A binder for this site on an archaeal CoA binding domain protein faces a mixed chemical problem. The surface is largely helical, with isoleucines lying among lysines and acidic residues, so covering its hydrophobic parts also means finding partners for charged groups that would otherwise sit in water.

Target sequence: MNIAIIGASIDRERMSNKAVRAYLSKGYTVFPVNPNYEKVEGLKTYKALSDIKEKIDIISVYVNPDIGIKIANEIISKKPVKVYLNPGSERDDIVKKLENNHINVLQTCSIRAIGIDPDKM

Starting binder, a nanobody numbered sequentially along its chain: QVQLQESGGGLVQAGGSLRLSCKASGISVEDNVMTWYRQAPGKERELVALIFIDGNTYTVDSVKGRFTISRDNVQNTVYLEMNNLKPEDTAVYYCNAFDLRTYRDYWGQGTQVTVSS

Co-folded model of the target and the binder:
């Protein structure tokens, strides 16, 4: 399973970094997306979602909603099975845009969704 | 460097129309996600409409059918056509450009739109 983590951080106290580590621990192939970094947790990090050539099954969003709405078409183009809008990234316009394009949207913590307590990462 | 210059604001009676313009320099409007925001006094800045790189648009429900975003790639300009204006549309309107490669925002200075009843 391939997961893209949008807004992945090098700061290990950030939830977006914990998500990279949590999904790696569960055997996912992780694609960090953040234009500010070359690598996150030793992984090649992509400047934009559209730079990832591989099929992406899951997208987990950690960017603020003003960024989220602007990248919505890139999310849709990847045709993921589901999108997590983590706390702080949720907004009704984003949900509506994605759902109107047949994307399964979950407004929840993507780390807890795979049975991991983010406080223990 | 990058500059966004809004124009076309002003005072208009309810039911009237305005066309806002946002002239860009230092970037191309066709290479950025271009957005109109507005901010009424004492309120948070809110998204009104945007145009994606592929030309598809999104408009919030409160102005859908009344406001239309468009761009002219030759003039490097983004427009907001505002019809059937209401007093609640009174705000400073801001042009924004978003670079998908850097996640950097560029903002204009804003133009005042005032709708009298």
């Amino acid at each position: 399973m391939n997961i893209a983590i949008i807004g992945a951080s090098i700061d290990r106290e950030r939830m977006s970094n914990k998500a990279v580590r949590a999904y790696l621990s569960k055997g996912y192939t992780v694609f960090p997306v953040n234009p500010n970094y070359e690598k996150v947790e030793g992984l090649k990090t992509y400047k934009a979602l559209s730079d990832i050539k591989e099929k992406i099954d899951i997208i987990s969003v950690y960017v603020n909603p003003d960024i989220g709405i602007k990248i919505a078409n890139e999310i849709i183009s990847k045709k993921p099975v589901k999108v997590y809008l983590n706390p702080g990234s949720e907004r009704d316009d984003i949900v509506k845009k994605l759902e109107n394009n047949h994307i399964n949207v979950l407004q929840t913590c993507s780390i807890r969704a795979i049975g991991i307590d983010p406080d223990k990462m | 460097q990058v500059q966004l210059q809004e124009s076309g604001g002003g005072l208009v009676q309810a039911g009237g129309s305005l066309r806002l313009s946002c002239k860009a320099s230092g970037i191309s409007v066709e290479d950025n996600v271009m957005t109109w925001y507005r901010q009424a006094p004492g309120k948070e800045r809110e998204l009104v409409a945007l145009i994606f790189i592929d030309g598809n648009t999104y408009t919030v429900d409160s102005v859908k059918g009344r406001f239309t975003i468009s761009r002219d790639n030759v003039q490097n300009t983004v427009y907001l056509e505002m019809n059937n204006l209401k007093p609640e549309d009174t705000a400073v309107y801001y042009c924004n450009a978003f670079d998908l490669r850097t996640y950097r925002d560029y903002w204009g200075q804003g133009t005042q739109v005032t709708v009298s009843s």

The structures and binding effects described here may be plausible, but all are computed rather than measured. Each round makes substitutions in the parent, the best design up to that point.

## Round 1: position 98

Phe98, in the binder's CDR3 loop, rests against target Ile67 and Lys70. What happens with leucine in place of Phe98?

Prediction: Predicted affinity falls sharply, and the parent stays. No reliable bound arrangement emerges. Leucine is hydrophobic too, but probably cannot cover the isoleucine and the lysine's hydrocarbon stem as a flat ring does.

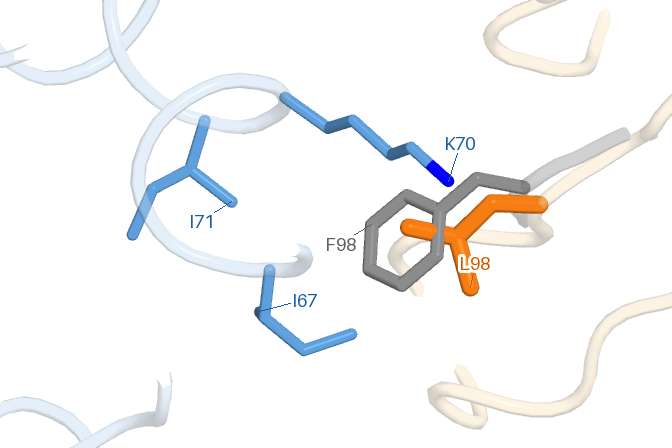
Leucine (orange) in place of Phe98 (gray), with target Ile67, Lys70 and Ile71 in blue. The close-ups each come from a single predicted structure, whose polar contacts are dashed; the discussion ignores those that don't recur across predictions.

## Round 2: position 101

Arg101 in CDR3 forms a salt bridge with target Asp51. What is the effect of tyrosine in place of Arg101?

Prediction: Predicted binding is about the same, and the parent keeps arginine. Tyrosine only grazes target Lys47, Ala48, Ser50 and Asp51. The salt bridge appears to contribute little, perhaps because water competes for both charges.

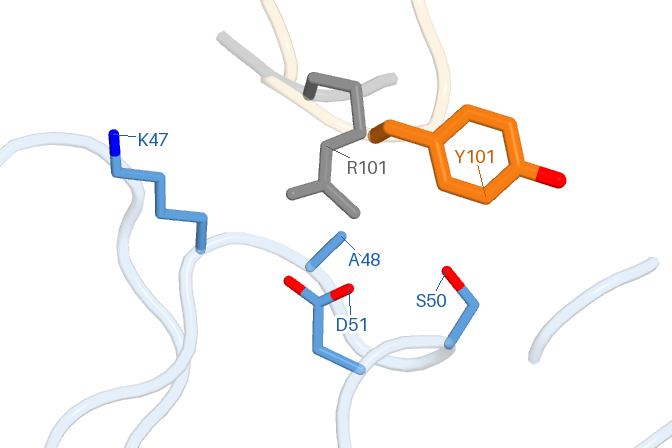
Tyrosine in place of Arg101, with target Lys47, Ala48, Ser50 and Asp51.

## Round 3: position 52

Phe52 in CDR2 lies against target Lys70, Asn73 and Lys97. How does leucine in place of Phe52 fare?

Prediction: The variant is predicted to bind far more weakly and is dropped. Its placement on the target is uncertain. A broad ring may be needed to lie across these long polar side chains.

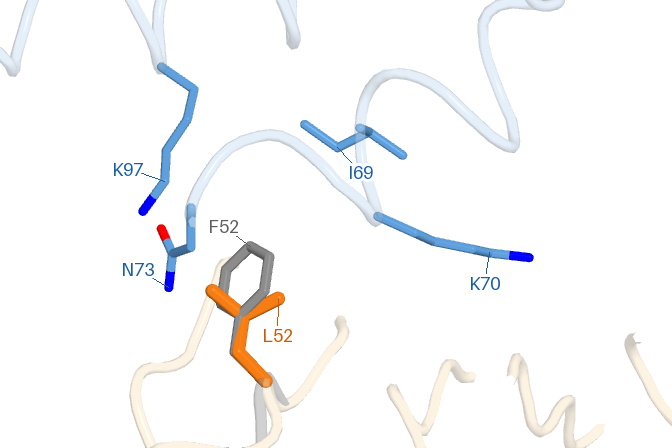
Leucine in place of Phe52, overlaid on the parent's pose, with target Ile69, Lys70, Asn73 and Lys97.

## Round 4: position 58

Tyr58 in CDR2 leans on target Asp93. What does histidine in place of Tyr58 do?

Prediction: Predicted affinity rises, and His58 is carried forward. Histidine still touches target Asp93, now hydrogen-bonds to it, and also reaches Ile69. The smaller ring plausibly brings a donor to the carboxylate at a better distance. Binder Tyr37 gains a hydrogen bond to target Asp66, although that also appears in round 2 without net benefit.

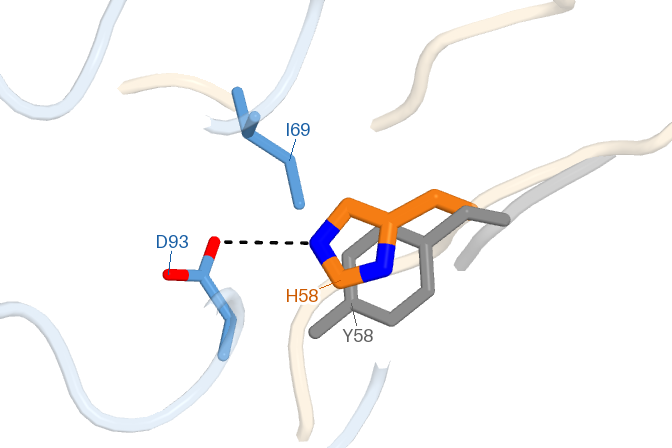
Histidine in place of Tyr58, with target Ile69 and Asp93.

## Round 5: position 103

Tyr103 in CDR3 contacts target Pro35, Ile67 and Ile71. What follows from tryptophan in place of Tyr103?

Prediction: Predicted binding is stronger, and this design becomes the parent. On the target, tryptophan keeps Pro35 and trades Ile67 and Ile71 for Ile6, Gly7, Val33, Asn34 and Val63. Its larger ring probably buries more of this mostly nonpolar patch of strands and loops.

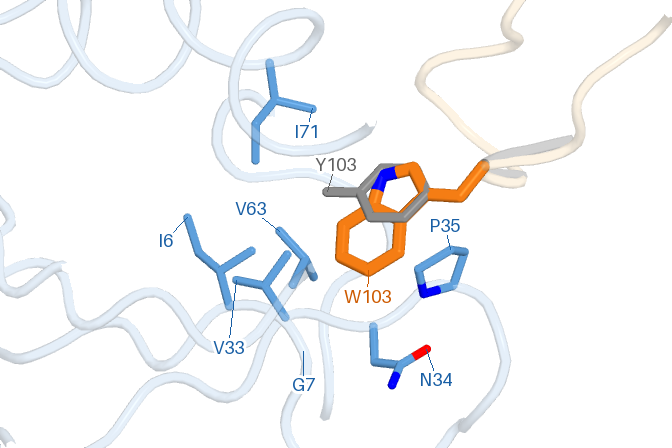
Tryptophan in place of Tyr103, with target Ile6, Gly7, Val33, Asn34, Pro35, Val63 and Ile71.

## Round 6: positions 31, 52 and 56

Binder Phe52 covers target Lys70, Asn73 and Lys97, while Asp31 in CDR1 and Asn56 in CDR2 make no lasting contact. What comes of alanine in place of Asp31, tyrosine in place of Phe52 and glutamate in place of Asn56?

Prediction: The combination is predicted to bind more tightly, and all three substitutions enter the parent. Tyr52 keeps the ring's contacts and adds a hydrogen bond to the backbone of target Ile69. Glu56 hydrogen-bonds to target Asn73 and forms a salt bridge with Lys97, while Ala31 has no steady partner. The new polar contacts are a likely explanation, but no single substitution can be credited.

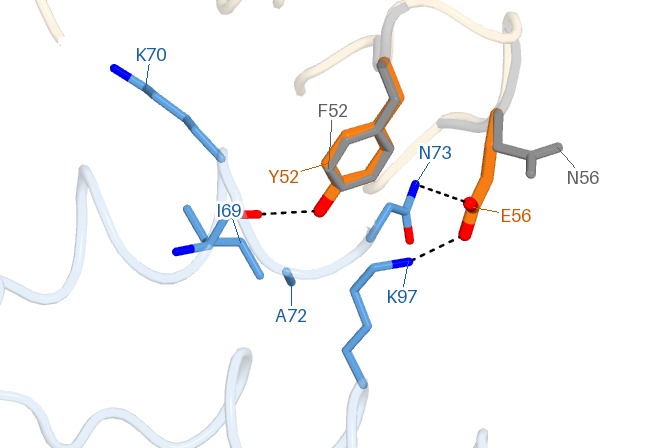
Tyrosine in place of Phe52 and glutamate in place of Asn56, with target Ile69, Lys70, Asn73 and Lys97.

## Round 7: position 98

In this parent, Phe98 touches target Ile67, Lys70 and Ile71. How does methionine in place of Phe98 compare?

Prediction: It is disfavored by the calculation, so Phe98 stays. Methionine retains only target Lys70, and binder Leu100 loses contact with target Ile71. A slim, flexible chain seems to cover the isoleucines less well than the ring.

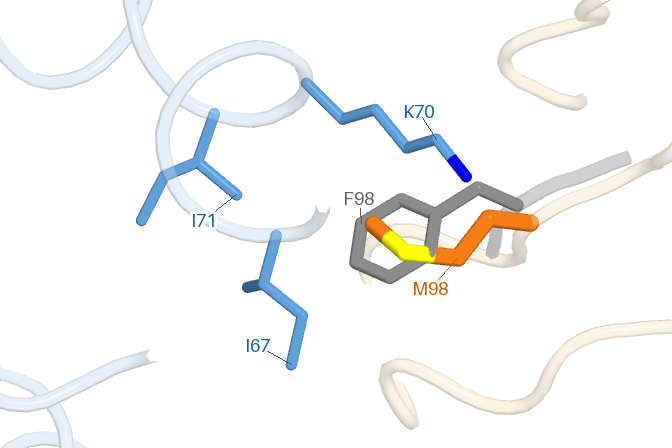
Methionine in place of Phe98, with target Ile67, Lys70 and Ile71.

## Round 8: position 98

Against the same target residues, Ile67, Lys70 and Ile71, what happens with tryptophan in place of Phe98?

Prediction: Predicted affinity falls, and the parent is retained. Tryptophan reaches the same partners, but binder Leu100 shifts from target Ile71 to Glu74, and binder Trp103 loses target Val33. The extra bulk may displace its neighbors. Taken with leucine and methionine, this suggests that both shape and size matter here.

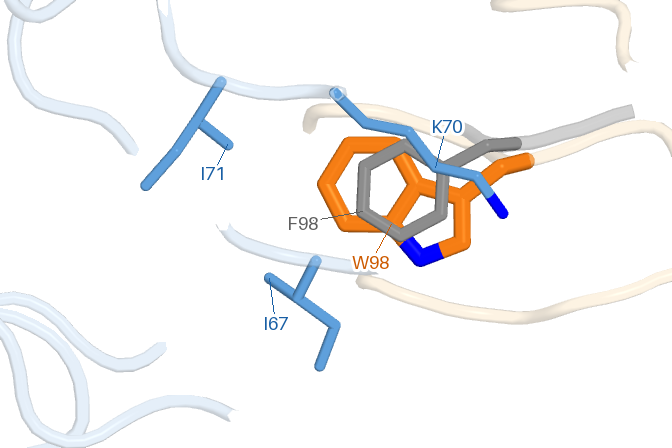
Tryptophan in place of Phe98, with target Ile67, Lys70 and Ile71.

## Round 9: position 52

Binder Tyr52 hydrogen-bonds to the target's Ile69 backbone and lies over Lys70, Asn73 and Lys97. What does leucine in place of Tyr52 do?

Prediction: Predicted binding is much weaker, and Tyr52 stays. Leucine merely brushes target Lys70 and Asn73, the hydrogen bond disappears, and binder Leu100 leaves target Ile71. Since leucine also does poorly against phenylalanine in round 3, losing the ring probably matters beyond losing the hydroxyl.

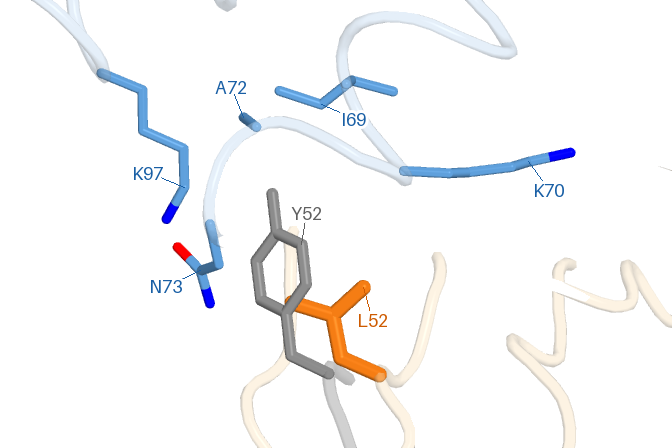
Leucine in place of Tyr52, with target Ile69, Lys70, Asn73 and Lys97.

## Round 10: position 96

Asn96 in CDR3 hydrogen-bonds to target Lys70. What is the effect of arginine in place of Asn96?

Prediction: The substitution is strongly disfavored by the calculation and is discarded. No convincing complex is found. Arginine would put a long, positive side chain where a small acceptor meets the lysine, so crowding and repulsion are both likely.

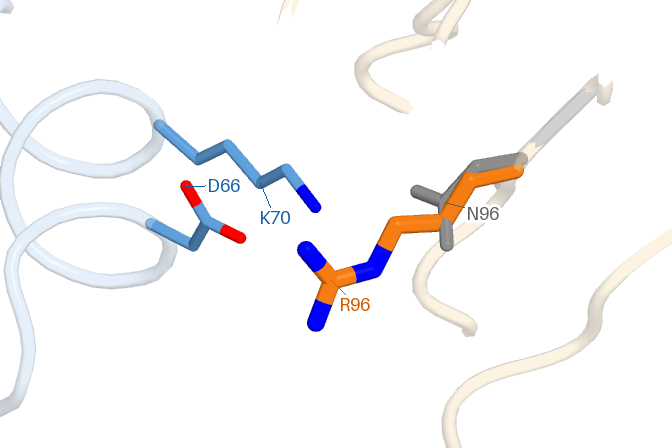
Arginine in place of Asn96, overlaid on the parent's pose, with target Asp66 and Lys70.

## Round 11: position 103

Binder Trp103 sits against target Ile6, Gly7, Val33, Asn34, Pro35 and Val63. How does glycine in place of Trp103 fare?

Prediction: The variant is predicted to bind more weakly, so Trp103 remains. Glycine scarcely reaches target Pro35, and binder Asp105 loses its salt bridge with target Lys70. Binder Leu47 and Leu100 pick up target Asp66 and Glu74 respectively, apparently too little to offset the uncovered patch and a possibly looser loop.

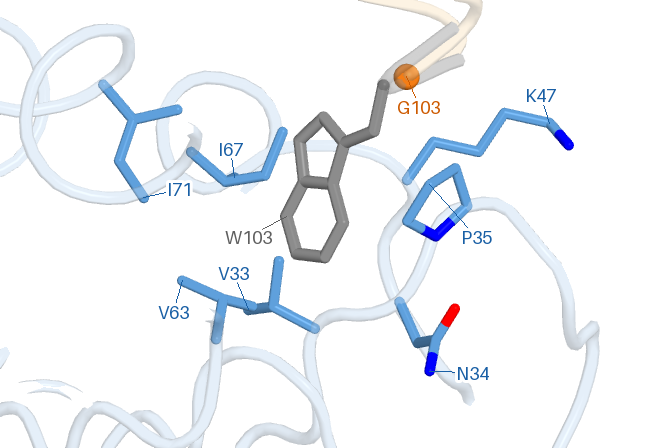
Glycine in place of Trp103, with target residues including Val33, Asn34, Pro35 and Val63.

## Round 12: positions 33, 52 and 101

The binder's own Val33, in CDR1, touches target Lys70. Binder Tyr52 engages target Ile69, Lys70, Asn73 and Lys97, and binder Arg101 pairs with target Asp51. What follows from phenylalanine in place of Val33, leucine in place of Tyr52 and serine in place of Arg101?

Prediction: Predicted affinity falls steeply, and none is kept. The binder cannot be placed reliably. Leu52 could account for this, given round 9, so the effects of the other two remain unknown.

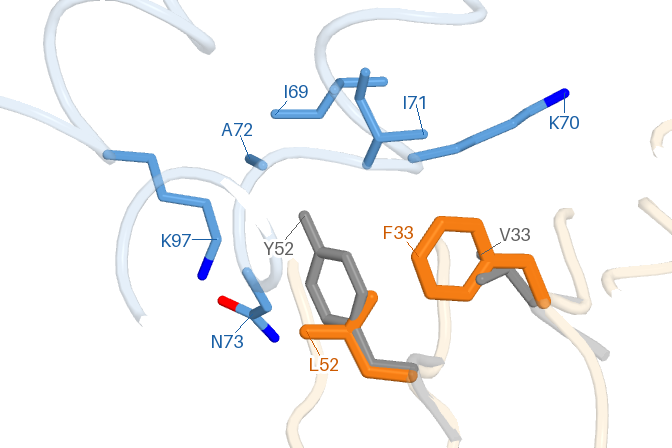
Leucine in place of Tyr52 and phenylalanine in place of binder Val33, overlaid on the parent's pose, with target Ile69 through Asn73 and Lys97.

## Round 13: position 54

Asp54 in CDR2 makes only glancing contact with target Asn73. What happens when the charge is reversed, with arginine in place of Asp54?

Prediction: Predicted affinity is essentially unchanged, and the parent stands. Arginine finds no steady partner, which suggests that this position is too peripheral for its charge to matter much.

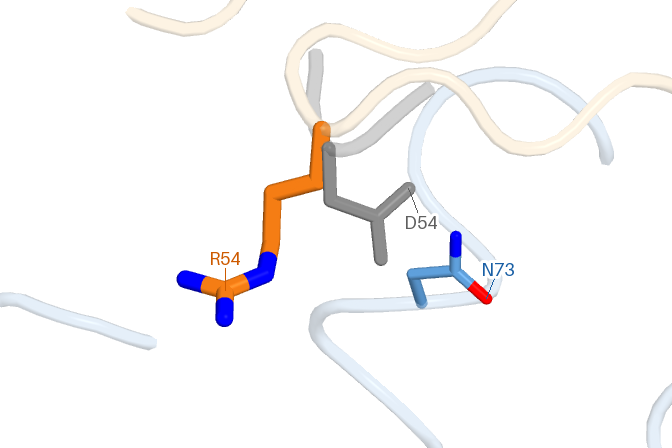
Arginine in place of Asp54, with target Asn73.

## Round 14: positions 52, 102 and 105

Binder Tyr52 bonds to the target's Ile69 backbone and covers Lys70, Asn73 and Lys97. In CDR3, Thr102 skims target Pro35 and Asp105 forms a salt bridge with target Lys70. What comes of phenylalanine in place of Tyr52, alanine in place of Thr102 and leucine in place of Asp105?

Prediction: Predicted binding is far weaker, and the set is dropped. There is no dependable complex to inspect. Earlier parents accommodate Phe52, so removing the lysine's charge partner is a reasonable suspect, but this round does not isolate it.

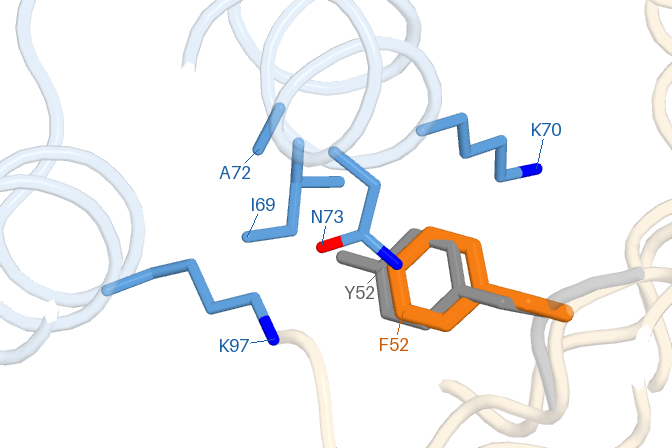
Phenylalanine in place of Tyr52, with target Ile69, Lys70, Asn73 and Lys97.

## Round 15: positions 50, 52 and 101

Leu50 in CDR2 touches target Ile69, binder Tyr52 spans target Ile69, Lys70, Asn73 and Lys97, and binder Arg101 pairs with target Asp51. What is the effect of phenylalanine in place of Leu50, serine in place of Tyr52 and glutamine in place of Arg101?

Prediction: The calculation heavily disfavors this variant, and the parent stays. No clear binding mode emerges. Losing the ring at position 52 is a likely cause, though crowding by Phe50 could contribute.

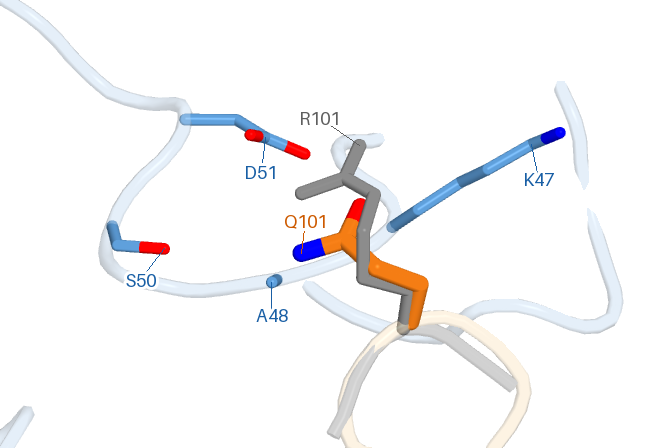
Glutamine in place of Arg101, with target Lys47, Ala48, Ser50 and Asp51.

## Round 16: positions 50, 52 and 105

Binder Leu50 and Tyr52 both meet target Ile69, with the tyrosine also covering Lys70, Asn73 and Lys97, while binder Asp105 pairs with target Lys70. How do serine in place of Leu50, methionine in place of Tyr52 and glutamate in place of Asp105 fare together?

Prediction: This design is predicted to bind much more weakly and is not adopted. Glu105 preserves the salt bridge, but Ser50 has no lasting contact, Met52 keeps only target Lys70, and binder Trp103 loses target Val33. Reduced CDR2 packing is the likeliest reason, although the three effects cannot be separated.

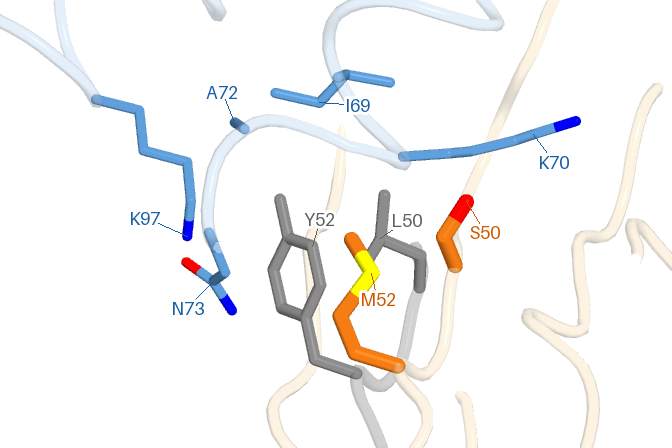
Methionine in place of Tyr52 and serine in place of Leu50, with target Ile69, Lys70, Asn73 and Lys97.

## What the predictions favor

The best design is the parent made in round 6: QVQLQESGGGLVQAGGSLRLSCKASGISVEANVMTWYRQAPGKERELVALIYIDGETHTVDSVKGRFTISRDNVQNTVYLEMNNLKPEDTAVYYCNAFDLRTWRDYWGQGTQVTVSS

It differs from the start by Ala31, Tyr52, Glu56, His58 and Trp103. Its predicted binding is far stronger, and its interface is modelled with confidence.

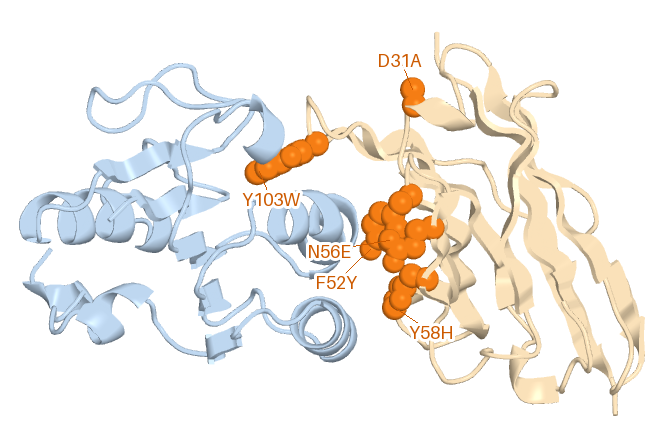
The whole final complex, with the target pale blue, the binder pale orange and side chains that differ from the start as orange spheres.

The predictions favor a binder that surrounds target Lys70. Binder Val33, Tyr52 and Phe98 pack against it, Tyr37 and Asn96 offer hydrogen bonds, and Asp105 supplies the opposite charge. Aromatic side chains appear to carry the interface, each with its own size preference: phenylalanine at 98, tryptophan at 103, and a ring at 52, where tyrosine can also bond to the target backbone.

Around this core, histidine at 58 is favored beside target Asp93. Glutamate at 56 complements target Asn73 and Lys97, and leucine at 50 covers target Ile69, though the evidence for both comes only from combined substitutions. Binder positions 54 and 101 each tolerate the single substitution tried.

The calculations argue against nonaromatic residues at 52, smaller or larger replacements at 98, stripping the side chain from 103, and arginine at 96. More tentatively, they favor keeping an acid at 105 to pair with the target's central lysine.